Nanobody swaps against a Corynebacterium CAT RNA binding domain-containing protein

A helical lysine, touched by four CDR2 residues of the starting nanobody, was the landmark of this site on a CAT RNA binding domain-containing protein from Corynebacterium. The site continued along a neighbouring strand to a second helix. Binding was never measured, and every structure and outcome here was a computed prediction.

Target sequence: MKIVRVLNNNVVLATRDDGGEVVLTGWGLGFGKKAGQPVDKSKVKQVFVPEHGRNVDNMGSLLASLDLDYVDLATNLVDGVAGALIPHPESATVIALADHIQMSIKGRA

Starting nanobody: QVQLVESGGGLVQPGRSLRLSCAASGYNISNYTMAWYRQAPGKQRELVASIILFFSDDYADSVKGRFTISRDNGKNTVYLQMNSLKPEDTAVYYCNVYGSNYWGQGTQVTVSS

Numbering is sequential along each chain and follows no antibody scheme. Each mutant was made from, and compared with, the working design, meaning the best one so far.

1. The binder received I52L and D58N in CDR2. I52 had rested against target K41 and V44, and D58 had formed a salt bridge with K41. The predicted outcome for binding was a steep decline. The mutant could not be placed reliably and was dropped. Losing the charge pair or shifting the branch point at position 52 may have unsettled the fit around the lysine.

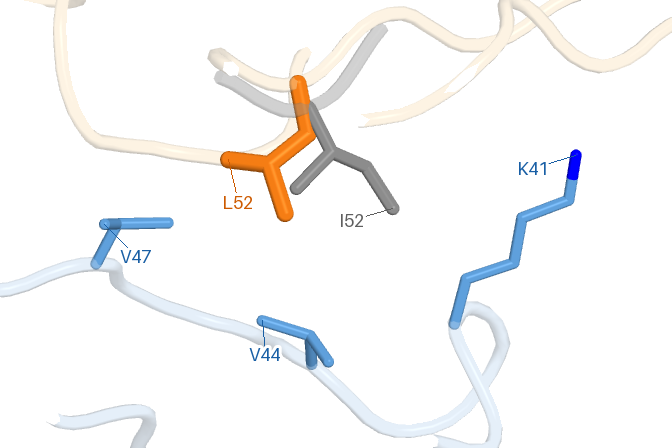
Binder swap I52L, old side chain gray and new one orange, with target K41, V44 and V47 in blue. Only one of the repeated predictions is pictured each time, with dashes for its possible hydrogen bonds; the discussion ignores those that don't recur across predictions.

2. T33V replaced a threonine hydrogen-bonded to the backbone of target V44 and K45, while D58E lengthened the partner of target K41. Following these swaps, the binder was expected to bind far less tightly. No dependable pose emerged, and neither swap was kept. Valine has threonine's shape without its hydroxyl, a plausible cost, though the longer acid may also have fitted poorly.

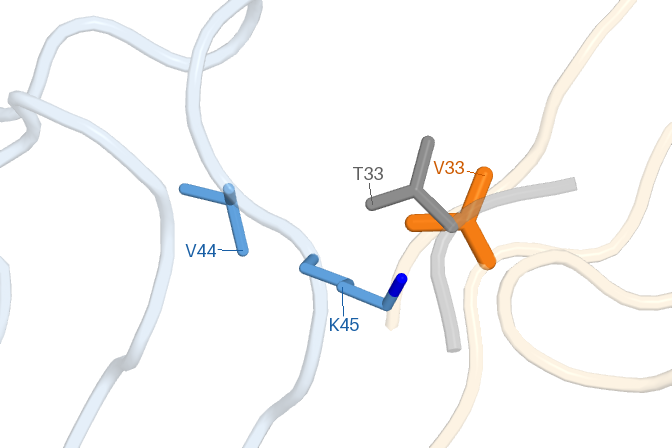
Binder swap T33V beside target V44 and K45.

3. N28F and F55Y altered CDR1 and CDR2. N28 had touched target D79 and bonded to the P87 backbone, and F55 had nestled among target M1, L24, V39, K41 and V44. Predicted binding was down against the working design, which stayed. The new contacts were uncertain. Either a lost hydrogen bond or a hydroxyl entering a largely nonpolar pocket could have been responsible.

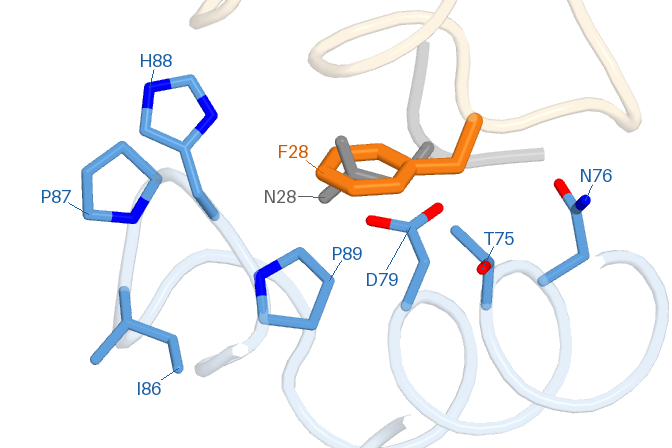
Binder swap N28F with target D79, P87 and nearby residues.

4. Y27F and N31V each removed a polar group from CDR1. Y27 had lain against target N76 and made a backbone hydrogen bond to D79, while N31 had bonded twice to the backbone of target V47. The model suggested that the pair greatly hindered recognition of the target. It gave no trustworthy pose, and both were discarded. Valine's inability to form side-chain hydrogen bonds was one possible cause.

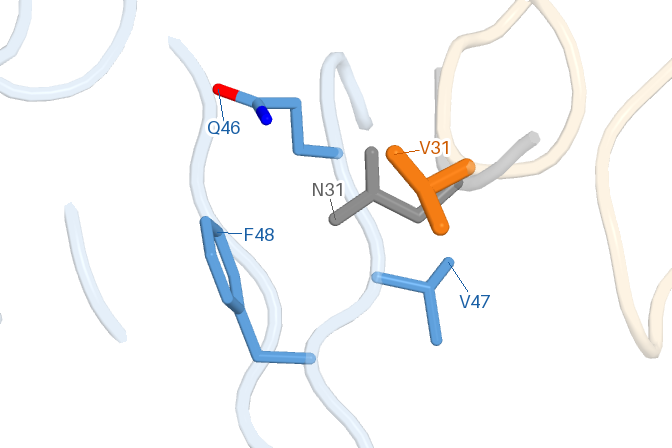
Binder swap N31V beside target Q46, V47 and F48.

5. The next swaps were N31G and Y98V. N31 had paired with target V47, and Y98 in CDR3 had covered target K43, V44 and K45 while bonding to the S42 backbone. The computed outcome was a decline in binding. The mutant had no clear placement and was set aside. Smaller side chains may have given up too much contact along the target strand.

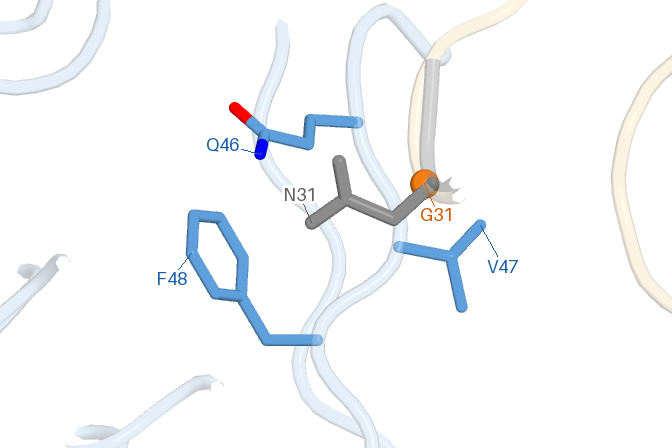
Binder swap N31G beside target Q46, V47 and F48.

6. G26R added a side chain where glycine had grazed target N76 and D79. Y98F took the hydroxyl from the tyrosine lying along target S42 to K45. Following these swaps, the binder was predicted to bind more tightly, and it became the working design. R26 only brushed target N76, D79 and G80. F98 kept target K43 and V44 but lost the S42 bond and K45 packing, and binder Y27 gained contact with target T75. The hydroxyl seemed dispensable, but neither swap could be credited alone.

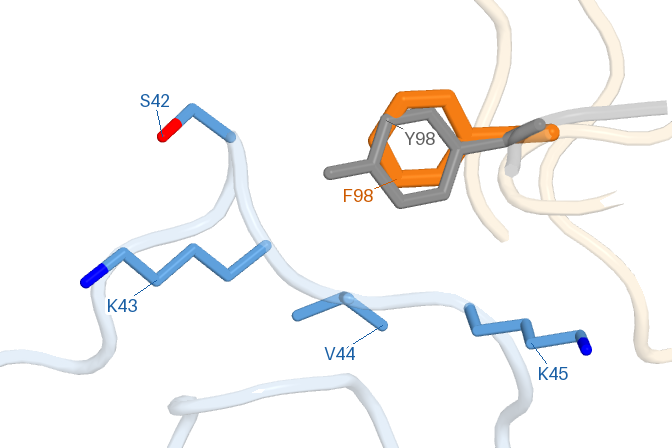
Binder swap Y98F with target S42, K43, V44 and K45.

7. R26G removed the arginine skimming target N76, D79 and G80, and S56E replaced a serine bonded to target K41 through both backbone and side chain. Modelled binding was about flat against the working design, which was retained. G26 made a backbone bond to target N76, E56 kept only its backbone bond, and binder F55 lost target L24. Both positions may have been tolerant, or the effects may have cancelled.

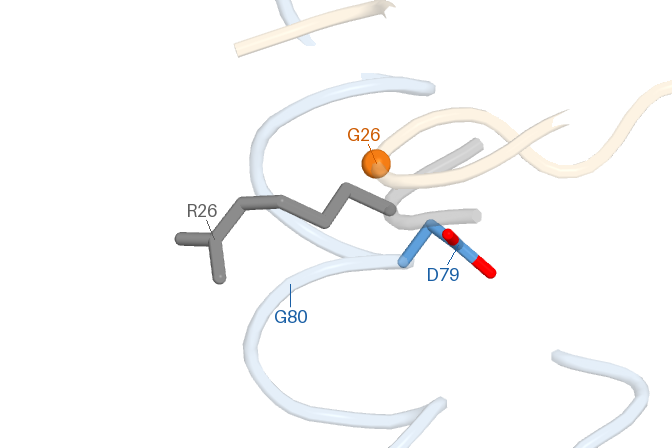
Binder swap R26G near target D79 and G80.

8. Y32H and F55V changed two aromatic residues. Y32 had pressed against target K45, Q46 and T75, with hydrogen bonds to Q46, D72 and T75. F55 had occupied the pocket around target L24 and V39. The model suggested that these swaps severely hindered recognition. No reliable complex was found, and neither was kept. Histidine probably lacked tyrosine's reach, and valine may have left the pocket underfilled.

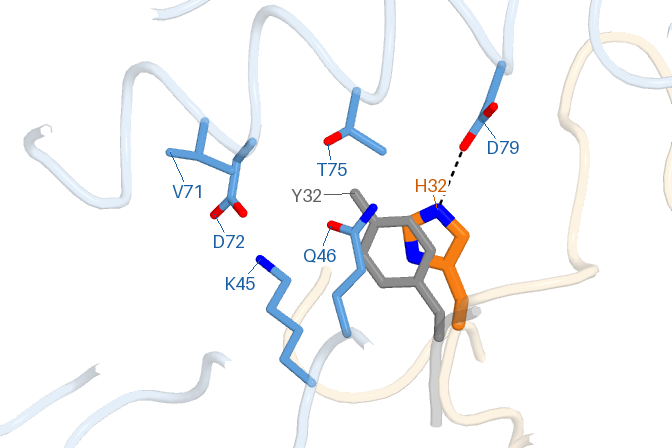
Binder swap Y32H with target K45, Q46, D72, T75 and their neighbours.

9. The binder was given R26Y and Y27F. R26 had lightly touched target N76, D79 and G80, and Y27 had leaned on target T75 and N76. The predicted outcome was a large decline in binding, so the working design stood. Both new rings merely grazed the helix. Binder N31 lost its side-chain bond to target V47, and binder Y32 lost its packing against target K45 and its bond to Q46, suggesting that CDR1 had shifted.

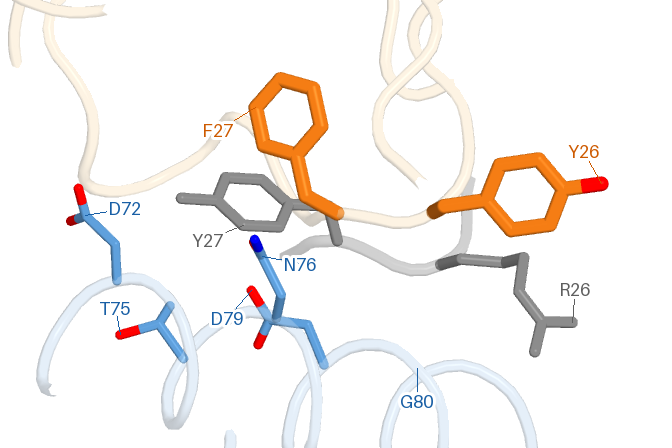
Binder swaps Y27F and R26Y with target D72, T75, N76, D79 and G80.

10. F54L shrank a residue spanning target R16, V22, V47 and V49, and S56D put an acid where serine had bonded to target K41. Following these swaps, tighter binding was expected, and both were carried forward. L54 kept only target R16, and D56 only the backbone bond to K41. Binder N31 gained a bond to target Q46, while binder Y32 stopped packing against target T75. These contacts did not readily explain the gain, although aspartate may have attracted the lysine.

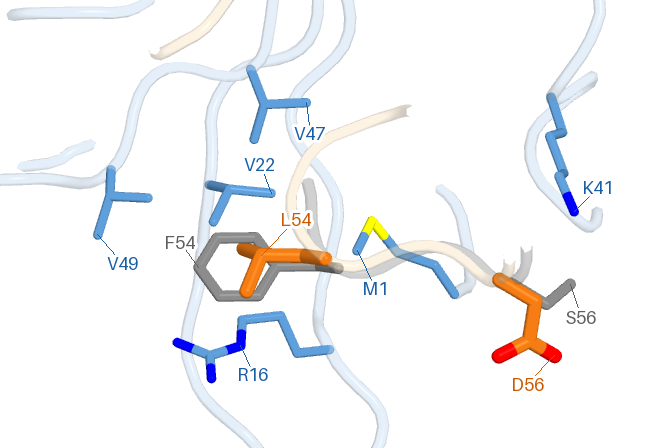
Binder swaps F54L and S56D with target M1, R16, V22, K41, V47 and V49.

11. L54F restored the ring where leucine had touched target R16, and S100T enlarged a CDR3 serine that just reached target D72. Predicted binding was up, making this the working design. F54 regained target V22, V47 and V49, while T100 skimmed target K45 and D72. Binder F98 picked up target K45, and binder Y32 lost its bond to target T75. Covering the valines plausibly helped, though threonine may have contributed too.

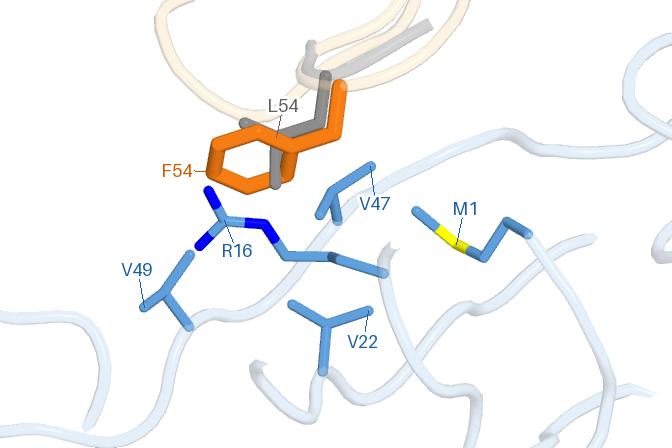
Binder swap L54F with target M1, R16, V22, V47 and V49.

12. N28Y replaced an asparagine whose backbone had bonded to target D79, and F54I replaced the ring over target R16, V22, V47 and V49. The model suggested that the pair strongly hindered recognition, and it was dropped. Y28 lay against target D79, P87 and P89 and bonded to the I86 backbone, while I54 traded target V49 for M1. The added contacts left the decline largely unexplained.

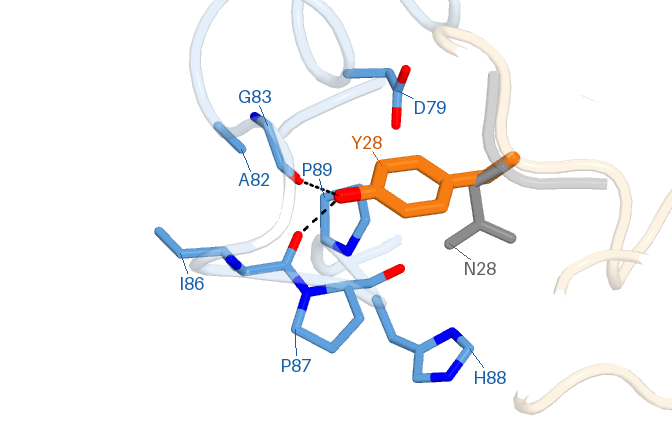
Binder swap N28Y with target D79, I86, P87, P89 and surrounding residues.

13. The binder took on Y27Q and I52K. Y27 had sat against target T75 and N76, and I52 against target K41 and V44. The computed outcome for binding was a sharp decline, and neither was kept. Q27 held target T75 and made a backbone bond to D79, and K52 retained both neighbours. However, binder D56 lost its bond to target K41, and binder F98 and G99 lost their contacts with target K45. Repulsion between lysines was a possible cause, as was the missing ring.

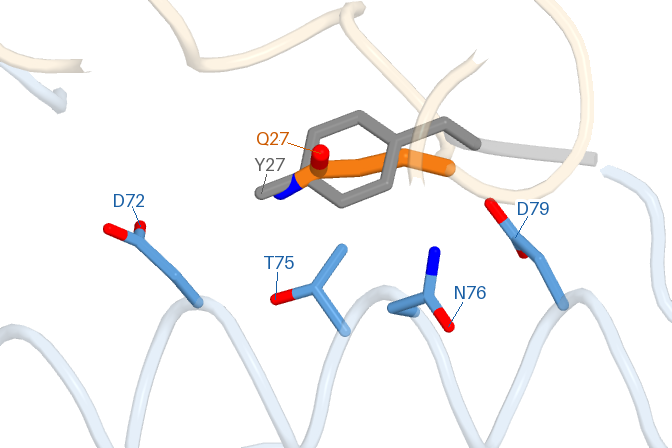
Binder swap Y27Q beside target D72, T75, N76 and D79.

14. N31G removed a side chain bonded to target Q46 and V47, and L53E put a charge where leucine had met V47. Following these swaps, the binder was predicted to bind much less tightly, so both were discarded. G31 kept only the backbone pairing and E53 scarcely reached target V47, although binder Y32 regained its bond to target T75. Lost amide bonds and an acid beside nonpolar valine could both have hurt.

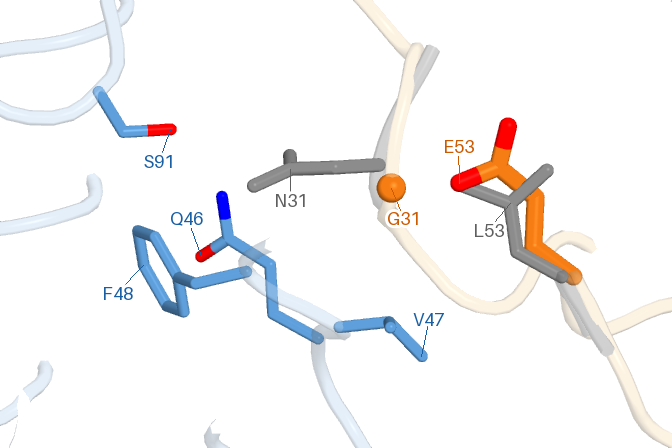
Binder swaps N31G and L53E with target Q46, V47, F48 and S91.

15. T33D changed the threonine bonded to the backbone of target V44 and K45, and F55L changed the ring among target M1, L24, V39, K41 and V44. Modelled binding was far down against the working design, which remained. The pose was too uncertain to assign contacts. A carboxylate may have suited the target backbone poorly, and leucine may have filled the pocket less well.

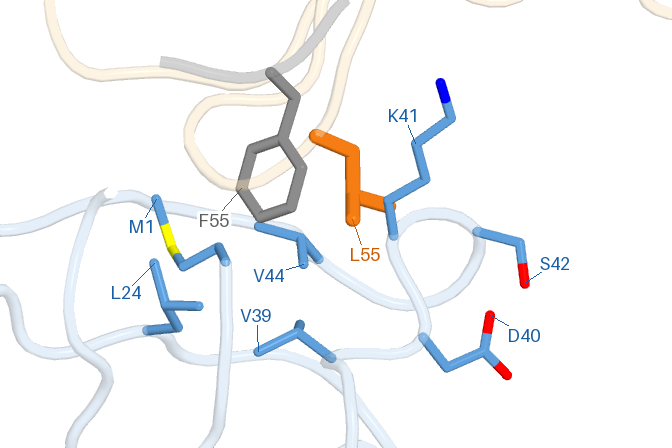
Binder swap F55L, laid onto the earlier design's pose, with target M1, L24, V39, K41, V44 and their neighbours.

16. N28S and N31G shortened two CDR1 asparagines. N28 had made a backbone bond to target D79, and N31 had engaged target Q46 and V47. The model suggested that this greatly hindered recognition, and the mutant was not adopted. S28 preserved its bond and binder Y32 regained one to target T75, but G31 held only the backbone pairing. The missing amide at position 31 was the likelier cause, though it was never tested alone.

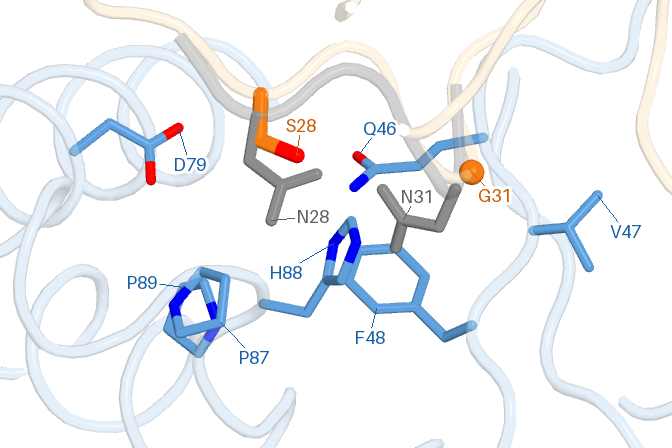
Binder swaps N31G and N28S with target Q46, V47, D79, P87 and nearby residues.

The best design was mutant 11, which carried G26R, S56D, Y98F and S100T. It was predicted to be far better than the start, and its interface was modelled with confidence.

Final nanobody: QVQLVESGGGLVQPGRSLRLSCAASRYNISNYTMAWYRQAPGKQRELVASIILFFDDDYADSVKGRFTISRDNGKNTVYLQMNSLKPEDTAVYYCNVFGTNYWGQGTQVTVSS

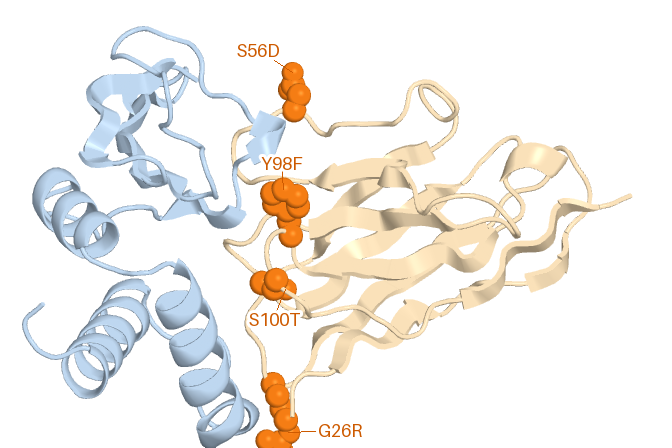
The whole final complex, with the target pale blue, the binder pale orange and side chains that differ from the start as orange spheres.

The predictions favored a binder that paired with the target backbone from V44 to V47, using asparagine at binder position 31 and threonine at 33, with Y32 reaching target Q46 and D72. They favored nonpolar side chains in CDR2: I52 against target K41 and V44, L53 on target V47, F54 over the target valines and F55 in the pocket by target L24 and V39. Leucine was also tolerated at 54. Aromatic rings served at binder position 27, against target T75 and N76, and at 98, where no hydroxyl was needed. Aspartates at 56 and 58 appeared to suit target K41, while binder positions 26 and 100 allowed some variation.

Because swaps came in pairs, these preferences remained inferences. On that footing, the predictions favored avoiding a positive charge at binder position 52 or an acid at 33 or 53, and leaving binder Y27, N28, N31, Y32 and F55 in place.